# Designing a minibinder for a DUF1877 domain-containing protein from Archangiaceae

Target sequence: MQITTWFIAKEDEAEAIASIVTTEEHAPEEWTFIEFPLIEMELMALSAALRGTESVSGQSTMEEPLVFDEEGLIVARVVDSFIRALAQITTESEPALADAWAEKMDRDHQEPEQLREYLSQLAGFARQAIERRSPVLSLVTF

Starting binder: SDEEKIKILKRILERIIEILEERKRKGEITEEQEKLLNEAQFLVMMGEEWLRKLEPKERRRKIRKFLEKFRRKLKEVERESQ

Backbone model:
Amino acid sequence: MQITTWFIAKEDEAEAIASIVTTEEHAPEEWTFIEFPLIEMELMALSAALRGTESVSGQSTMEEPLVFDEEGLIVARVVDSFIRALAQITTESEPALADAWAEKMDRDHQEPEQLREYLSQLAGFARQAIERRSPVLSLVTF
Amino acid sequence: SDEEKIKILKRILERIIEILEERKRKGEITEEQEKLLNEAQFLVMMGEEWLRKLEPKERRRKIRKFLEKFRRKLKEVERESQ
């Protein structure tokens, strides 16, 4: 299973974040972070659901990579507009949003309750990053 | 040229995706193959643009490494499909 980890971190910390995996010189607990088993296609589907568009295609949820490794390691800033959209999720909007998200994803996922839990976690994390006026960096490993 | 090699890499990745999506549709995909499918899809979607933006020396190094890796992976996937 692919793991995605988001960090509240500045762009110049990307190499330190990569070192969690490459050299083990750092640990994720040095940052505010969350881990989840969502791949980029699923995050793009969520972004489309938040925007109310029919198409998932066209826009990554990540900026150009800060670390890009042939061994399957990527560190990149999460697009700010996606973070802002996540921060707008409310308890009231979660059920309908989970349904819209599920509709846009490949069928080999997910109970509605699990998707709602992810929405709550991602929304809370996004709000925290905005409150701290910090970027979010994504660490993706395959 | 780097551009020619990026196009070759894309063709290799697309072939891997084609084979592994067929296995997924049949319910025959392994966890390891699903990781490879996800990686190949990510790189087709994102990786060419990122490779083109790297410094030339680093770009050539990464292209060579990706080609070595995914040529090997394609051969493995093709054997497993027979």
């Amino acid at each position: 299973m692919q793991i995605t980890t988001w960090f509240i971190a500045k762009e110049d910390e990307a190499e330190a974040i990569a070192s969690i995996v490459t050299t083990e010189e750092h640990a994720p607990e040095e940052w505010t972070f969350i881990e989840f088993p969502l791949i980029e296609m699923e995050l793009m589907a969520l972004s489309a659901a938040l925007r109310g568009t029919e198409s998932v295609s066209g826009q990554s949820t990540m900026e150009e990579p800060l670390v890009f490794d042939e061994e399957g390691l990527i560190v990149a800033r999460v697009v700010d507009s996606f973070i802002r959209a996540l921060a707008q999720i409310t308890t009231e909007s979660e059920p309908a949003l989970a349904d819209a998200w599920a509709e846009k994803m490949d069928r080999d996922h997910q109970e509605p309750e699990q998707l709602r839990e992810y929405l709550s976690q991602l929304a809370g994390f996004a709000r925290q990053a905005i409150e701290r006026r910090s970027p979010v960096l994504s660490l993706v490993t395959f | 040229s780097d551009e020619e090699k990026i196009k070759i890499l894309k063709r290799i990745l697309e072939r891997i995706i084609e084979i592994l999506e067929e296995r997924k549709r049949k319910g025959e995909i392994t966890e390891e193959q699903e990781k490879l499918l996800n990686e190949a899809q990510f790189l087709v979607m994102m990786g060419e643009e990122w490779l083109r933006k790297l410094e030339p020396k680093e770009r050539r190094r990464k292209i060579r490494k990706f080609l070595e890796k995914f040529r090997r992976k394609l051969k493995e996937v093709e054997r497993e499909s027979q």

All structures and binding changes here come from computational predictions, not measurements.

## Variant 1

Do M to Q at position 45 and K to I at position 62 of the binder favour binding or disfavour it?

Prediction: They disfavour it. On helix 2, M45 rests against target E40, M41 and M44. On helix 3, K62 forms a salt bridge with target E70 and hydrogen-bonds to the target's F68 backbone. Glutamine is more polar and isoleucine uncharged, so either could explain why the variant has no reliable placement.

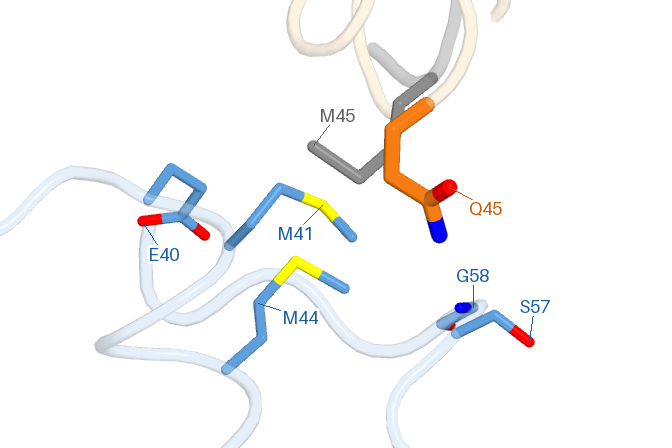
Binder M to Q at position 45 near target E40, M41 and M44, with the old side chain gray, the new one orange and target residues blue. Throughout, dashed lines are the polar contacts of just the one model drawn; the description keeps to bonds found in a majority of the models.

## Variant 2

Is there any binding benefit from E to M at position 39 and F to H at position 42?

Prediction: None, the pair is a liability. Both sit on helix 2, where E39 touches target F142 and F42 meets target E40, M62, I74 and F142. Smaller, more polar histidine may suit this mostly oily patch poorly, but the docking is too uncertain to tell.

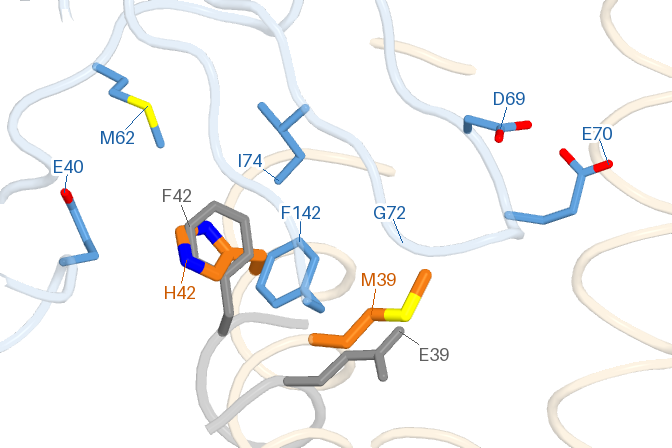
E to M at position 39 and F to H at position 42, near target M62, I74 and F142.

## Variant 3

Could K to A at position 35 and R to K at position 61 boost binding?

Prediction: No, binding likely stays level. Alanine only grazes target F142, where K35 packs, and K61 fails to keep R61's salt bridge to target E70. Both contacts appear dispensable.

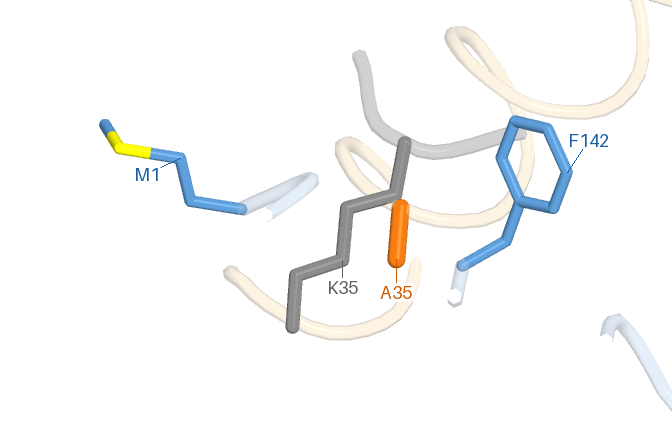
K to A at position 35, near target M1 and F142.

## Variant 4

Do K to R at position 35 and K to A at position 53 reduce binding?

Prediction: No, they increase it. R35 lies against target F142 as lysine does, while A53 still touches target E64 but loses the salt bridge. These contacts do not explain the gain. The variant becomes the working design.

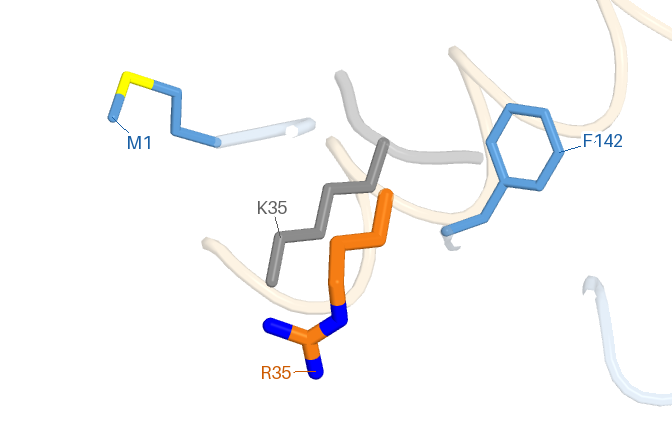
K to R at position 35, near target M1 and F142.

## Variant 5

What do N to D at position 38 and A to G at position 53 do to affinity?

Prediction: They leave it about the same. D38 keeps asparagine's contact with target F142. G53 lets go of target E64, and binder K62 stops packing on target F68, at little apparent cost. The working design stays.

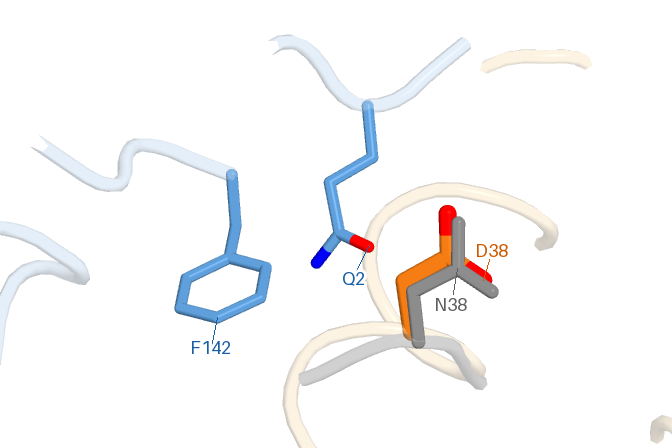
N to D at position 38, near target Q2 and F142.

## Variant 6

Do E to R at position 39 and F to L at position 66 help binding or hinder it?

Prediction: They hinder it greatly, leaving no dependable binding arrangement. The charge beside target F142 reverses, and helix 3 loses the ring that covers target F68, D69 and E70. Either could be responsible.

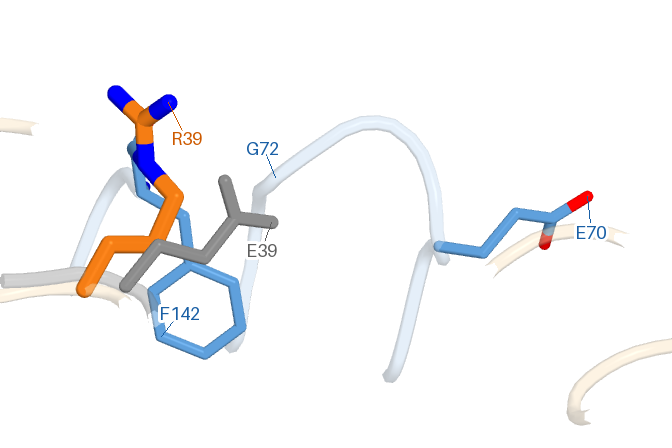
E to R at position 39, near target E70, G72 and F142.

## Variant 7

Does binding gain anything from E to G at position 39 and M to Y at position 46?

Prediction: Yes, there is a benefit. M46 touches only target S60, whereas tyrosine hydrogen-bonds to target S60 and the M62 backbone and packs against target P65. A ring with a polar tip plausibly suits this loop, though removing E39's charge may also help.

G39 scarcely reaches target F142. The binder shifts, forming a salt bridge from its K24 to target E42 while its M45 leaves target E40 and M41. Both mutations enter the working design.

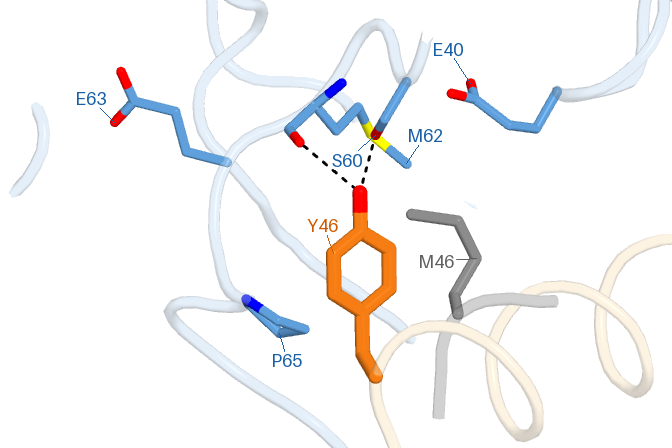
M to Y at position 46, near target S60, M62 and P65.

## Variant 8

Might G to F at position 39 and F to Y at position 42 strengthen binding?

Prediction: Yes, they likely do. Where glycine offers almost nothing, F39 contacts target F68, E70, G72 and F142. Y42 keeps phenylalanine's packing, reaches target F142 and adds a hydrogen bond to the target's E40 backbone. Fuller packing and a polar anchor probably both contribute.

The binder shifts again, losing its K24 contacts, and its Y46 gains a hydrogen bond to target E40. This is the new working design.

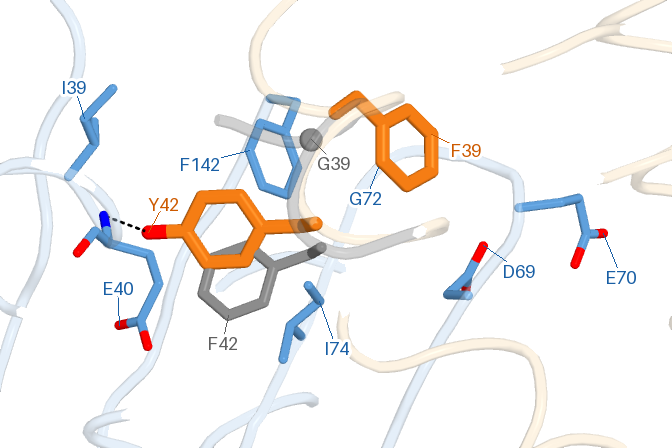
G to F at position 39 and F to Y at position 42, near target E40, G72, I74 and F142.

## Variant 9

Do W to F at position 50 and A to K at position 53 weaken binding?

Prediction: No, binding holds. The smaller ring still covers target P65 and F68. K53 restores the salt bridge to target E64, but binder E49 now lies near that same acid, perhaps offsetting it. Neither mutation is kept.

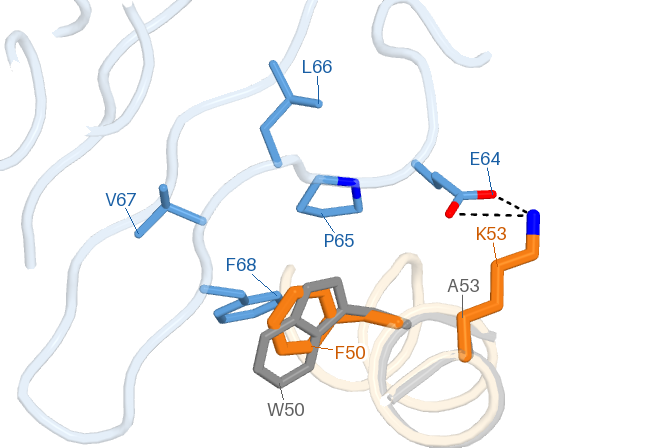
W to F at position 50 and A to K at position 53, near target E64, P65 and F68.

## Variant 10

How do F to E at position 39 and Y to F at position 42 affect affinity?

Prediction: They reduce it sharply. Of F39's partners, glutamate keeps only target F142. F42 packs like tyrosine but lacks the hydroxyl that bonds to the target's E40 backbone. The two losses probably add up.

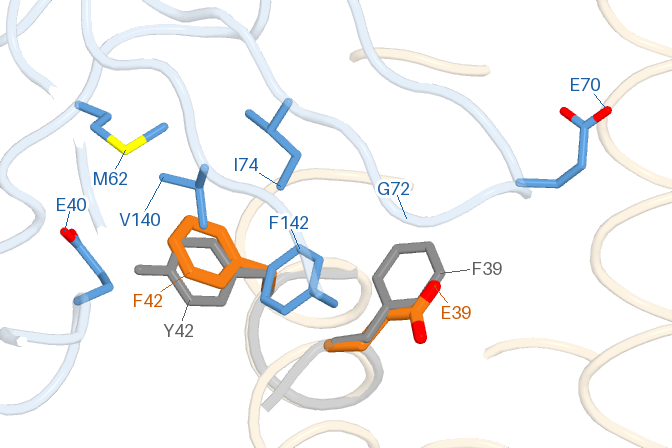
F to E at position 39 and Y to F at position 42, near target E40, E70 and F142.

## Variant 11

Are F to M at position 39 and E to K at position 49 good or bad for binding?

Prediction: Very bad. M39 retains target E70, G72 and F142 but misses target F68. K49 turns a glancing contact with target E64 into a salt bridge, yet cannot rescue the variant. This suggests that a flexible chain replaces the ring poorly, though neither mutation is tested alone.

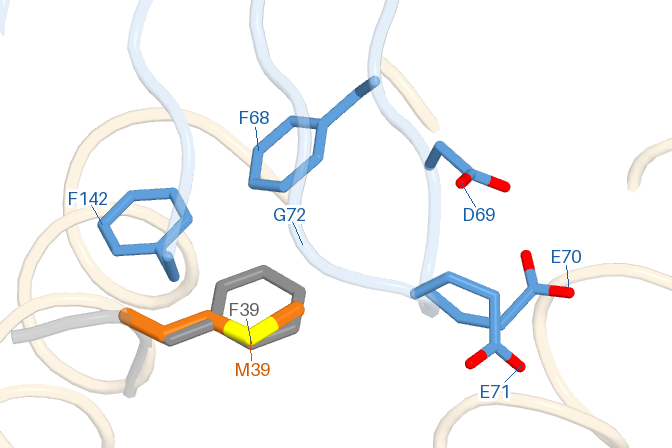
F to M at position 39, near target F68, E70, G72 and F142.

## Variant 12

Is any binding benefit expected from L to Y at position 43 and Y to G at position 46?

Prediction: None, they are a severe liability, and no credible complex emerges. Glycine removes Y46's hydrogen bonds and packing around target E40, M62 and P65, and may loosen the helix. Tyrosine may also crowd target F68, where L43 fits.

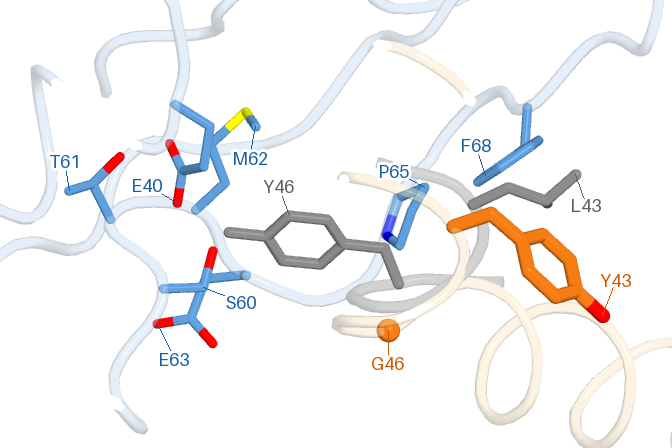
L to Y at position 43 and Y to G at position 46, near target E40, M62, P65 and F68.

## Variant 13

Could K to P at position 62 and F to R at position 66 improve binding?

Prediction: No, they likely reduce it drastically, and the binder's position is uncertain. Proline removes the salt bridge to target E70 and may distort helix 3. Arginine, despite nearby target D69 and E70, may be unable to replace F66's packing on target F68.

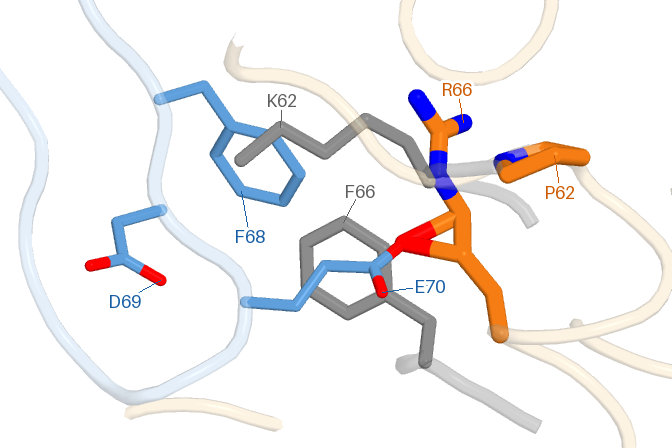
K to P at position 62 and F to R at position 66, near target F68, D69 and E70.

## Variant 14

Do F to R at position 39 and K to E at position 69 lower binding?

Prediction: Yes, by a lot. R39 hydrogen-bonds to the target's E70 backbone but packs only on target F142. E69 abandons lysine's contact with target E70, plausibly through charge repulsion. The binder shifts, pulling its Y46 off target E40 and its W50 off target P65.

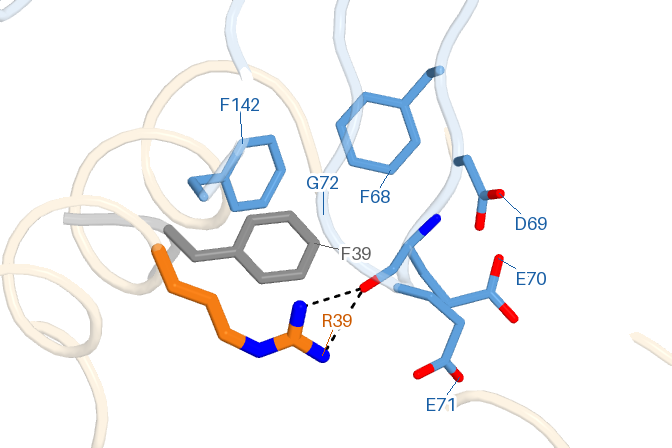
F to R at position 39, near target F68, E70 and F142.

## Variant 15

What happens to affinity with Y to F at position 42 and Y to M at position 46?

Prediction: It falls. Both tyrosines' hydrogen bonds vanish, and M46 touches only target S60 instead of E40, M62 and P65. Binder F39 also slips off target F68. The drop is milder than in variant 10, which shares F42, hinting that exchanging F39 for glutamate costs more than exchanging Y46 for methionine.

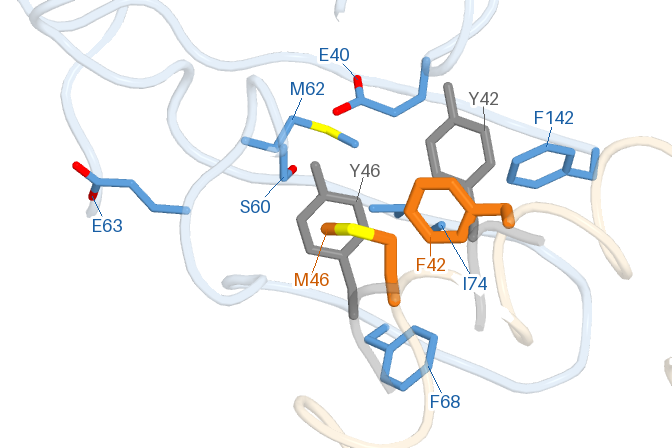
Y to F at position 42 and Y to M at position 46, near target E40, S60 and M62.

## Variant 16

Do F to I at position 39 and Y to H at position 46 favour binding or disfavour it?

Prediction: They strongly disfavour it. I39 touches target I74 and F142 but misses target F68, E70 and G72. H46 hydrogen-bonds to target S60 and the M62 backbone but no longer reaches target E40 or P65. The binder shifts and its Y42 also loses target E40, suggesting these shorter side chains cannot hold it in place.

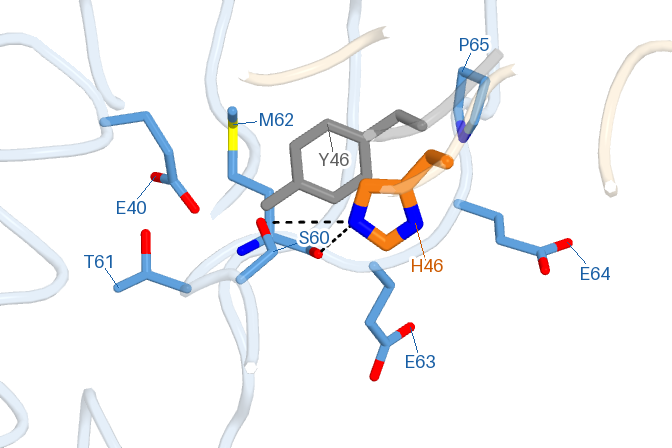
Y to H at position 46, near target E40, S60, M62 and P65.

## The final design

Variant 8 is the best overall, with a confidently modelled interface and predicted binding far better than the start. It carries R35, F39, Y42, Y46 and A53.

Final binder: SDEEKIKILKRILERIIEILEERKRKGEITEEQERLLNFAQYLVMYGEEWLRALEPKERRRKIRKFLEKFRRKLKEVERESQ

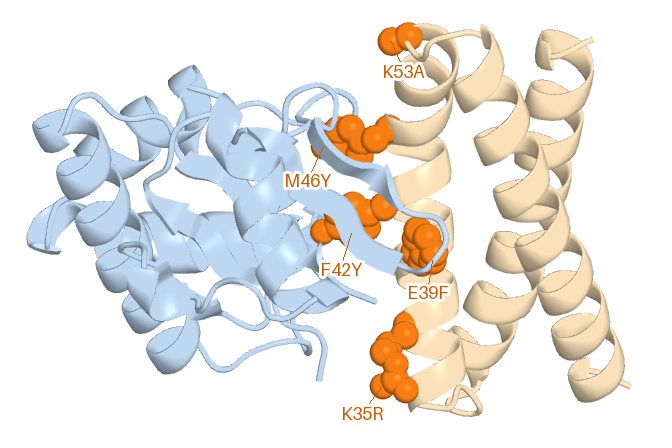
The whole final complex, with the target pale blue, the binder pale orange and side chains that differ from the start as orange spheres.

## What this target wants

The predictions favour an aromatic face on binder helix 2: phenylalanine at 39 between target F68 and F142, tyrosine at 42 against target M62, I74 and V140, and tyrosine at 46 beside target P65. Both tyrosines hydrogen-bond to target E40. Hydrophobic L43, M45 and W50 complete this face, and phenylalanine appears acceptable at 50. On helix 3, the predictions favour keeping F66 against target F68, with K62, K65 and K69 around acidic target E70.

Binder positions 35, 38, 53 and 61 seem tolerant, and salt bridges to target E64 bring no evident gain. The predictions argue against replacing F39 with charged or aliphatic residues, removing the tyrosine hydroxyls, shrinking Y46, or disrupting helix 3's ring and lysines. Because mutations come in pairs, each single-position preference remains an inference.